Scientist: The target is single-stranded DNA-binding protein from an Acidimicrobiales bacterium: MNVVVLHGTLSSDAVTRALPSGDRLVQLELTIREAGSPTASVPLAWIGAPARATSWLAGTELVVRGRVQRRFFRVSGTTSSRTEVVVEAAVPARQRARASALVRAASVVLADGSETDALEVR

The starting binder is an antibody Fv: VH: EVQLLESGGGLVQPGGSLRLSCAASGFTFSDSTMNWVRQAPGKGLEWVSSIRASDGITYYADSLKGRFTISRDNSKNTLYLQMNSLRAEDTAVYYCARFGGYGLDIWGQGTLVTVSS VL: QSVLTQPPSASGTPGQRVTISCTGTSSDVGALPRVSWYQQLPGTAPKLLIYGNNKRPSGVPNRFSGSKSGTSASLAISGLRSEDFADYYCGTEDYYKMTLVFGGGTRLEIK

Predicted starting complex, target first:
């Protein structure tokens, strides 16, 4: 099972790109601050993001659910890597009911690791 | 009723050029992202290129950089592939395909391109 | 080499169930975010069989099903029939390279 729930604030504006299919990719940088912990910065990739995500600015507070992924690249014969969260759902934290529903949806990932349709809770 | 029909294939010498066309009907062509996919004889499918509907942004497989150009004419409901500096490994059936939802849902019958001396 | 690996062949007898795998072999692809499956009957163009990992287009029988787990996807065909003799390809998007990619294909023989 690979499920991550994050609560944080965007450190930069959302960056929007189009996939070859025409599907939307939104890239985000989420800063997580917890008392007694170092600040964490998490890159997010949201494939098929809704249009509203394209307008999110630095300072927007989000609740995010997704999956951790580590990717490797070769640059001039040298191997590098990046770790990112692939977003399944994200909402502004001020939308408390929707944020709560997003967190509850993460708890229903109990089956054989089948892909969740993430947006539905039974 | 939805159809894609490729044309312009044929025999060409290495280093030559060829332009493929794909005539679309039965759907709103100007709203659709369009693709070229090729299949060498006895081999699997290889994505070649995509062109987005609204702004014409194009994407290409890495192996084809600089040799092929995808384009579209929405007034004629036609997709094109300009192929330059052709090589023997470009020999394939070339399919036109529409991207619908999360997959290539409509395919043409293909046109054969043979690159040989 | 394809970044999506499929077995080159599979076989079964009428009425049996067969499974065809599709695995991301390059970390550049990462997880398979949306997997499609294509059926290519001999001498014909490919046809979309499964999209969005597990959804069937209209007209595709429910004996065809798709699933995905991590970097691996599967096409299952139950109740095999002689008309299922075809090549089967998985496909996905590589959102890092901004490309579409296909698996190498699996030839299914009905014996």
């Amino acid at each position: 099972m690979n499920v991550v729930v994050l609560h944080g604030t965007l450190s930069s504006d959302a960056v929007t790109r189009a996939l070859p299919s025409g599907d939307r990719l939104v890239q985000l940088e989420l800063t997580i601050r917890e008392a007694g912990s170092p600040t964490a910065s998490v890159p997010l990739a949201w494939i098929g993001a809704p249009a509203r995500a394209t307008s999110w600015l630095a300072g927007t507070e989000l609740v995010v659910r997704g999956r951790v992924q580590r990717r490797f690249f070769r640059v001039s014969g040298t191997t590098s890597s990046r770790t990112e969260v692939v977003v399944e759902a994200a909402v502004p934290a001020r939308q408390r009911a929707r944020a709560s529903a997003l967190v509850r949806a993460a708890s229903v990932v109990l089956a054989d690791g089948s892909e969740t349709d993430a947006l539905e809770v039974r | 009723e939805v159809q894609l029909l490729e044309s312009g294939g044929g025999l060409v010498q290495p280093g030559g050029s060829l332009r493929l066309s794909c005539a679309a009907s039965g759907f709103t062509f100007s709203d659709s992202t369009m693709n070229w996919v090729r299949q060498a004889p006895g081999k699997g499918l290889e994505w070649v290129s995509s062109i987005r509907a609204s702004d014409g942004i194009t994407y290409y497989a890495d192996s084809l950089k600089g040799r092929f150009t995808i384009s579209r004419d929405n007034s004629k409901n036609t997709l094109y592939l300009q192929m330059n500096s052709l090589r023997a490994e470009d020999t394939a059936v070339y399919y036109c395909a529409r991207f619908g939802g999360y997959g290539l849902d409509i395919w043409g019958q293909g046109t054969l391109v043979t690159v040989s001396s | 080499q394809s970044v999506l690996t499929q077995p080159p062949s599979a076989s079964g007898t009428p009425g049996q169930r067969v499974t065809i795998s599709c695995t991301g072999t390059s970390s550049d692809v990462g997880a398979l975010p949306r997997v499609s499956w294509y059926q290519q009957l001999p001498g014909t163009a490919p046809k979309l069989l499964i999209y969005g990992n597990n959804k069937r287009p209209s007209g595709v029988p429910n004996r065809f099903s798709g699933s995905k787990s991590g970097t691996s996807a599967s096409l299952a065909i139950s109740g095999l029939r002689s008309e299922d003799f075809a090549d089967y390809y998985c496909g996905t998007e590589d959102y890092y390279k901004m490309t579409l990619v296909f698996g190498g294909g699996t030839r299914l023989e009905i014996k």

Where do they meet?

Colleague: Every structure and binding verdict here comes from computation, not experiment. Numbering runs sequentially along each chain, without an antibody scheme. The heavy chain and CDR-L3 meet the target's stretch from A18 to D23, which turns at P20 and S21. The light chain also covers hydrophobic target strand residues L25, A45 and I47, and polar Q69, R71 and E84. Each trial is compared with the reference, the best design so far.

Scientist: Which binds more strongly, light-chain M98P or the starting reference?

Colleague: The reference is predicted to. The CDR-L3 methionine lies against target L19 and P20, whereas the variant cannot be placed reliably. Proline may sacrifice that hydrophobic reach or distort the loop.

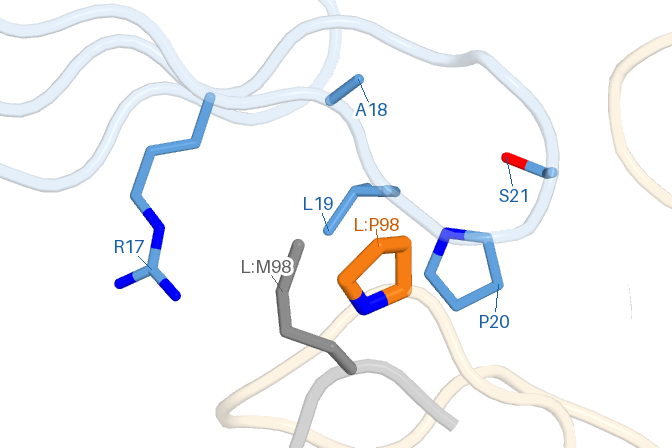
Light-chain M98P overlaid on the reference pose, with the old side chain gray, the new orange and target R17 to S21 blue. Only one of the repeated predictions is pictured each time, with dashes for its possible hydrogen bonds; the description keeps to bonds found in a majority of the models.

Scientist: Does light-chain L32F/Y96R weaken or strengthen binding?

Colleague: Neither; predicted binding is steady. Light-chain L32 has no consistent target contact, while Y96 rests on target R71 and F73. The variant's placement is uncertain, so contacts cannot explain this tolerance.

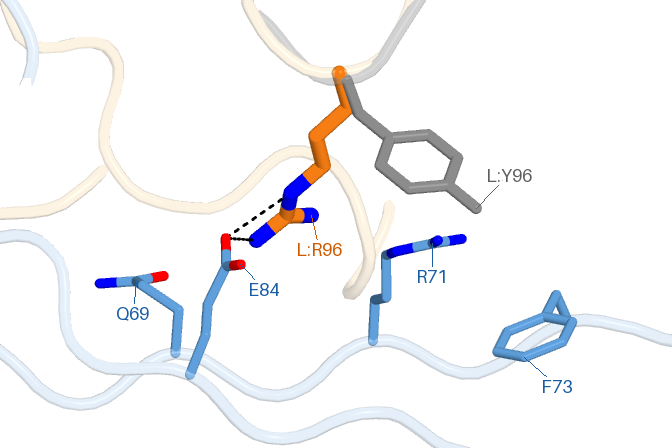
Light-chain Y96R with target Q69, R71, F73 and E84.

Scientist: How does light-chain P33I compare with the reference?

Colleague: It probably matches it in modelled binding. This CDR-L1 proline touches target I47, and isoleucine also reaches V86. The extra hydrophobic contact brings no evident gain.

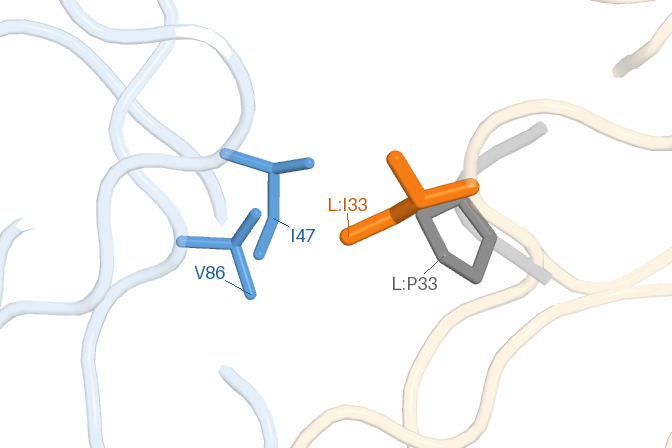
Light-chain P33I with target I47 and V86.

Scientist: Does the antibody bind better with light-chain E93L/Y96R?

Colleague: No, it is predicted to bind worse. Light-chain E93 hydrogen-bonds to the backbone and side chain of target S21, despite sitting near negatively charged D23. Leucine removes that repulsion but cannot make those bonds. I suspect this loss, although the variant's geometry is unresolved and Y96R may contribute.

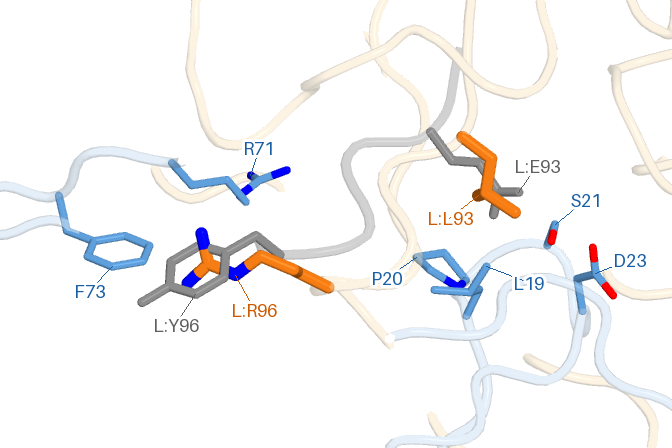
Light-chain E93L/Y96R overlaid on the reference pose, with target S21, D23, R71 and F73.

Scientist: How does light-chain Y95F/M98W rank against the reference?

Colleague: The reference is expected to bind more strongly. Light-chain Y95 lays its ring on target L25, A45 and I47 and hydrogen-bonds to Q69 and E84. Phenylalanine lacks the hydroxyl, and tryptophan might crowd target L19 and P20, where methionine fits. No dependable arrangement emerges, and either substitution could be responsible.

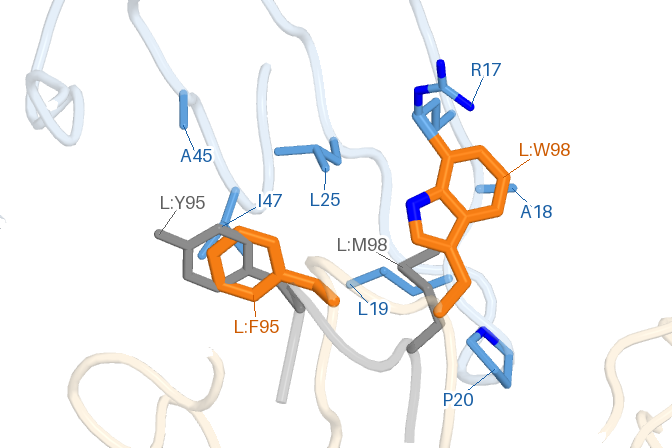
Light-chain Y95F/M98W with target L19, P20, L25, A45 and I47.

Scientist: Does heavy-chain Y59W with light-chain D28E weaken or strengthen binding?

Colleague: Computed binding holds steady. In CDR-H2, tryptophan loses tyrosine's hydrogen bond to the target's A18 backbone but covers A18, L19 and P20, so an aromatic face may suffice. Light-chain E28 retains the backbone bond to target R71. Elsewhere, light-chain Y95 and Y96 gain packing, while E93 loses its bond to the target's S21 backbone and M98 leaves target P20.

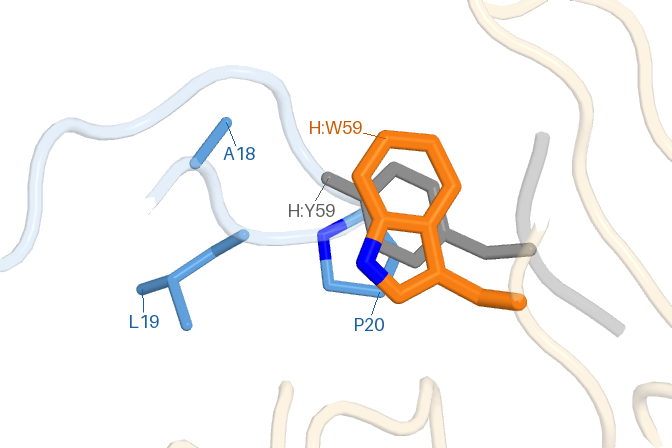
Heavy-chain Y59W with target A18, L19 and P20.

Scientist: What is the effect of heavy-chain T33Y?

Colleague: Its predicted binding probably equals the reference's. This CDR-H1 threonine only grazes target P20 and S21. Tyrosine settles against S21 and G22, but covering more of the turn apparently adds little.

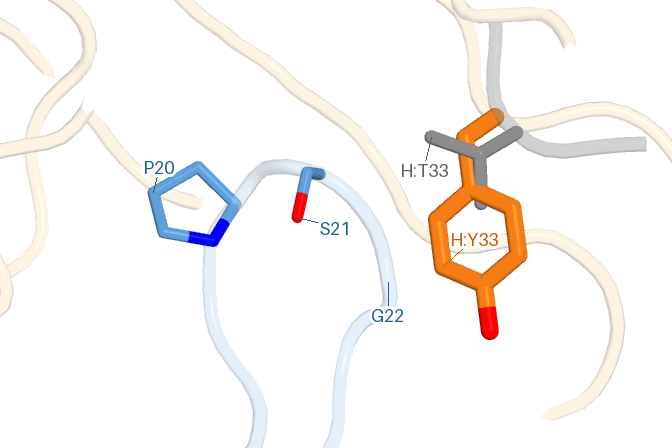
Heavy-chain T33Y with target P20, S21 and G22.

Scientist: Is binding better with heavy-chain S50K/Y59L?

Colleague: No, the prediction is worse. Serine just brushes target P20, and a long, charged lysine may fit poorly there. Leucine gives up the ring against target L19 and P20 and the hydroxyl for bonding to A18. Both explanations are inferences, since the variant has no trustworthy placement.

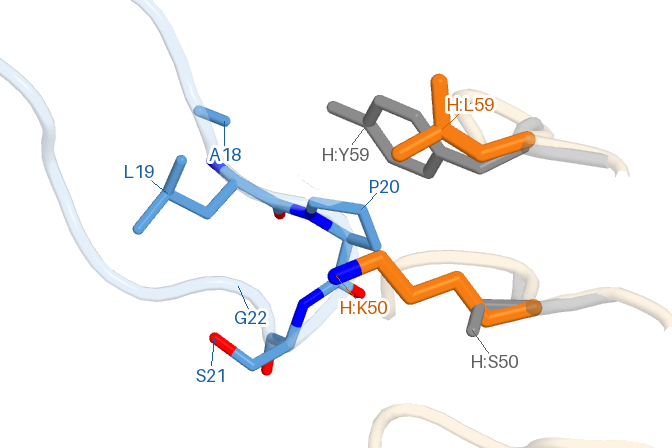
Heavy-chain S50K/Y59L overlaid on the reference pose, with target A18 to G22.

Scientist: Which binds more strongly, light-chain D28E alone or the reference?

Colleague: They look equivalent in the predictions. The hydrogen bond to target R71 uses the binder's backbone, which plausibly makes side-chain length unimportant. Light-chain Y96 gains contact with target R82, without apparent benefit.

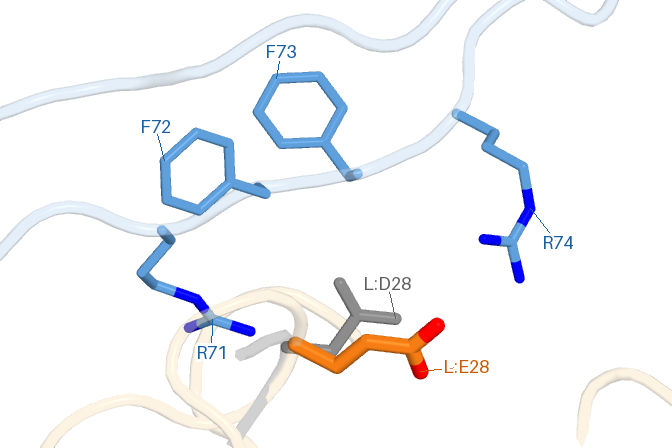
Light-chain D28E with target R71 to R74.

Scientist: Does light-chain T99Q weaken or strengthen binding?

Colleague: Neither, as modelled. Both side chains merely skim target P20 from CDR-L3. Light-chain D28 loses its backbone bond to target R71, seemingly at little cost.

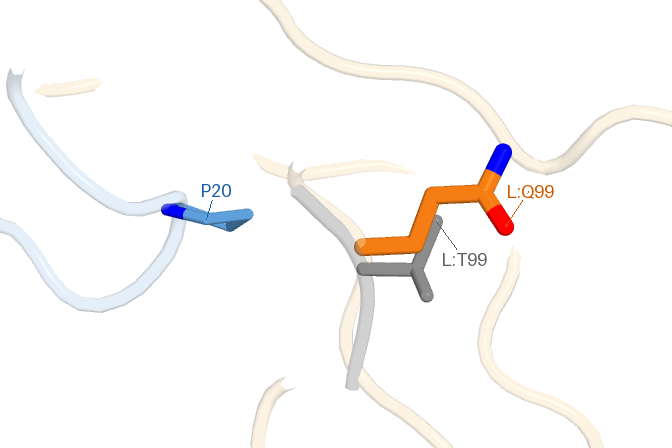
Light-chain T99Q with target P20.

Scientist: How does heavy-chain T33N with light-chain L32F compare?

Colleague: It probably outperforms the reference in predicted binding, and both substitutions carry forward. Asparagine replaces a glancing contact with a hydrogen bond to the target's S21 backbone; its amide suits a turn's exposed peptide groups. Light-chain F32, like leucine, makes no lasting contact, and light-chain M98 slips off target P20. The new bond is a plausible cause, but neither substitution is tested alone.

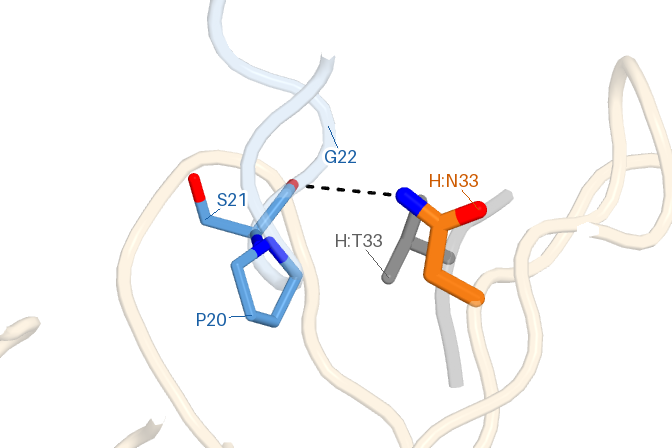
Heavy-chain T33N with target P20, S21 and G22.

Scientist: Is binding better with heavy-chain Y59R and light-chain Y95V?

Colleague: No, it is predicted to be far worse. In the reference, heavy-chain Y59 holds target A18 to P20, while light-chain Y95 covers the hydrophobic strand patch and bonds to target E84. Removing both rings and their hydroxyls likely undermines both areas, though the variant's contacts remain uncertain.

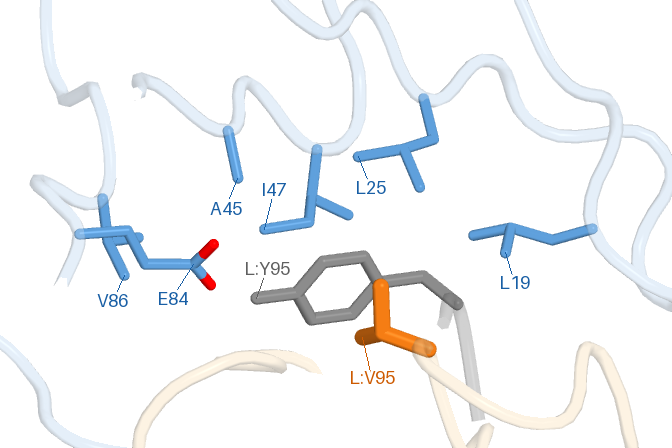
Light-chain Y95V with target L25, A45, I47 and E84.

Scientist: How does heavy-chain Y59L with light-chain E93T rank?

Colleague: The reference is computed to bind far more strongly. Both original residues touch target L19 and P20, with tyrosine bonding to A18 and glutamate to S21. Leucine's side chain cannot hydrogen-bond, and threonine may be too short to reach. The variant has no clear binding arrangement, and the two effects cannot be separated.

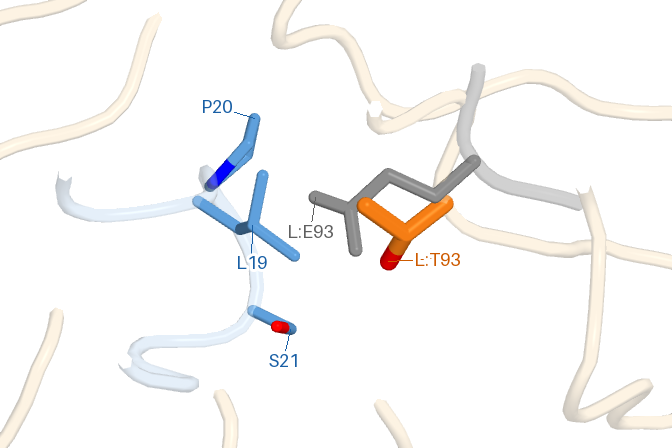
Light-chain E93T with target L19, P20 and S21.

Scientist: Does light-chain Y96M weaken or strengthen binding?

Colleague: It strengthens predicted binding and joins the reference. Tyrosine now lies against target R71 and R82; methionine keeps both and adds E84. Its flexible chain may fit better along the carbon portions of these charged residues.

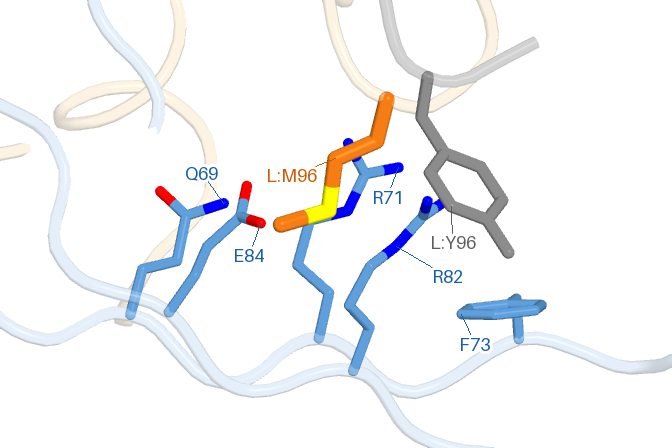
Light-chain Y96M with target R71, R82 and E84.

Scientist: How does heavy-chain R52L with light-chain G30P compare?

Colleague: It is predicted to outperform the reference by a wide margin, and replaces it. Heavy-chain position 52 trades arginine's contact with target A18 for leucine's with G22. Light-chain P30 meets target R71, where glycine has no stable contact. Nearby, light-chain S27 regains packing against target F72, D28 recovers its backbone bond to target R71, and A31 exchanges packing for a backbone bond to target Q69. Proline may steady CDR-L1, but the credit belongs to the pair.

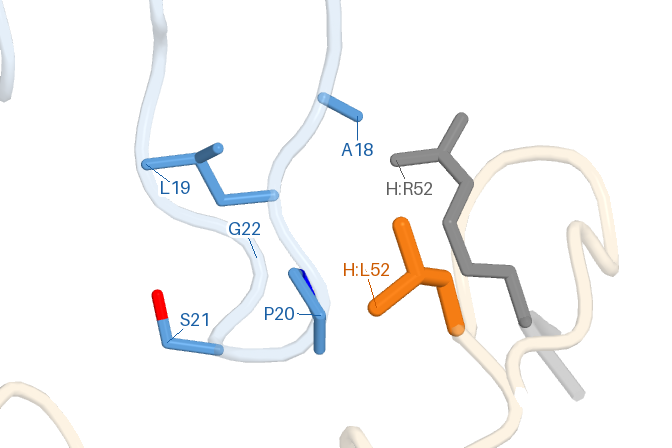
Heavy-chain R52L with target A18 to G22.

Scientist: Which design is best overall?

Colleague: The one carrying heavy-chain T33N/R52L and light-chain G30P/L32F/Y96M: VH: EVQLLESGGGLVQPGGSLRLSCAASGFTFSDSNMNWVRQAPGKGLEWVSSILASDGITYYADSLKGRFTISRDNSKNTLYLQMNSLRAEDTAVYYCARFGGYGLDIWGQGTLVTVSS VL: QSVLTQPPSASGTPGQRVTISCTGTSSDVPAFPRVSWYQQLPGTAPKLLIYGNNKRPSGVPNRFSGSKSGTSASLAISGLRSEDFADYYCGTEDYMKMTLVFGGGTRLEIK

It is predicted to bind far better than the start, with a confidently modelled interface.

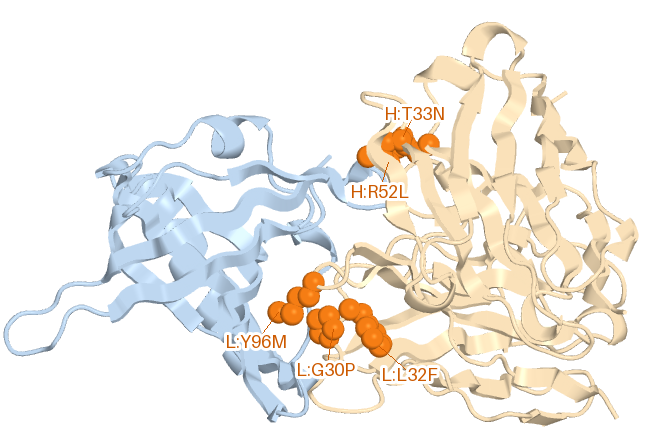
The final complex, with the target pale blue, the binder pale orange and substituted side chains as orange spheres.

Scientist: What does this target want from a binder?

Colleague: Around the target's P20–S21 turn, the predictions favor an aromatic residue at heavy-chain 59, methionine at light-chain 98, and hydrogen-bonding partners in heavy-chain N33 and light-chain E93. Over the strands, they favor light-chain Y95, with both ring and hydroxyl, and flexible light-chain M96. Light-chain R34 and D94 supply salt bridges to target D23 and R71, though neither is varied. Nonpolar heavy-chain L52 and rigid light-chain P30 are favored together.

Extra bulk at marginal contacts brings little predicted gain. Avoid proline at light-chain 98 and, judging from paired substitutions, removing the rings at heavy-chain 59 and light-chain 95 or the glutamate that holds target S21.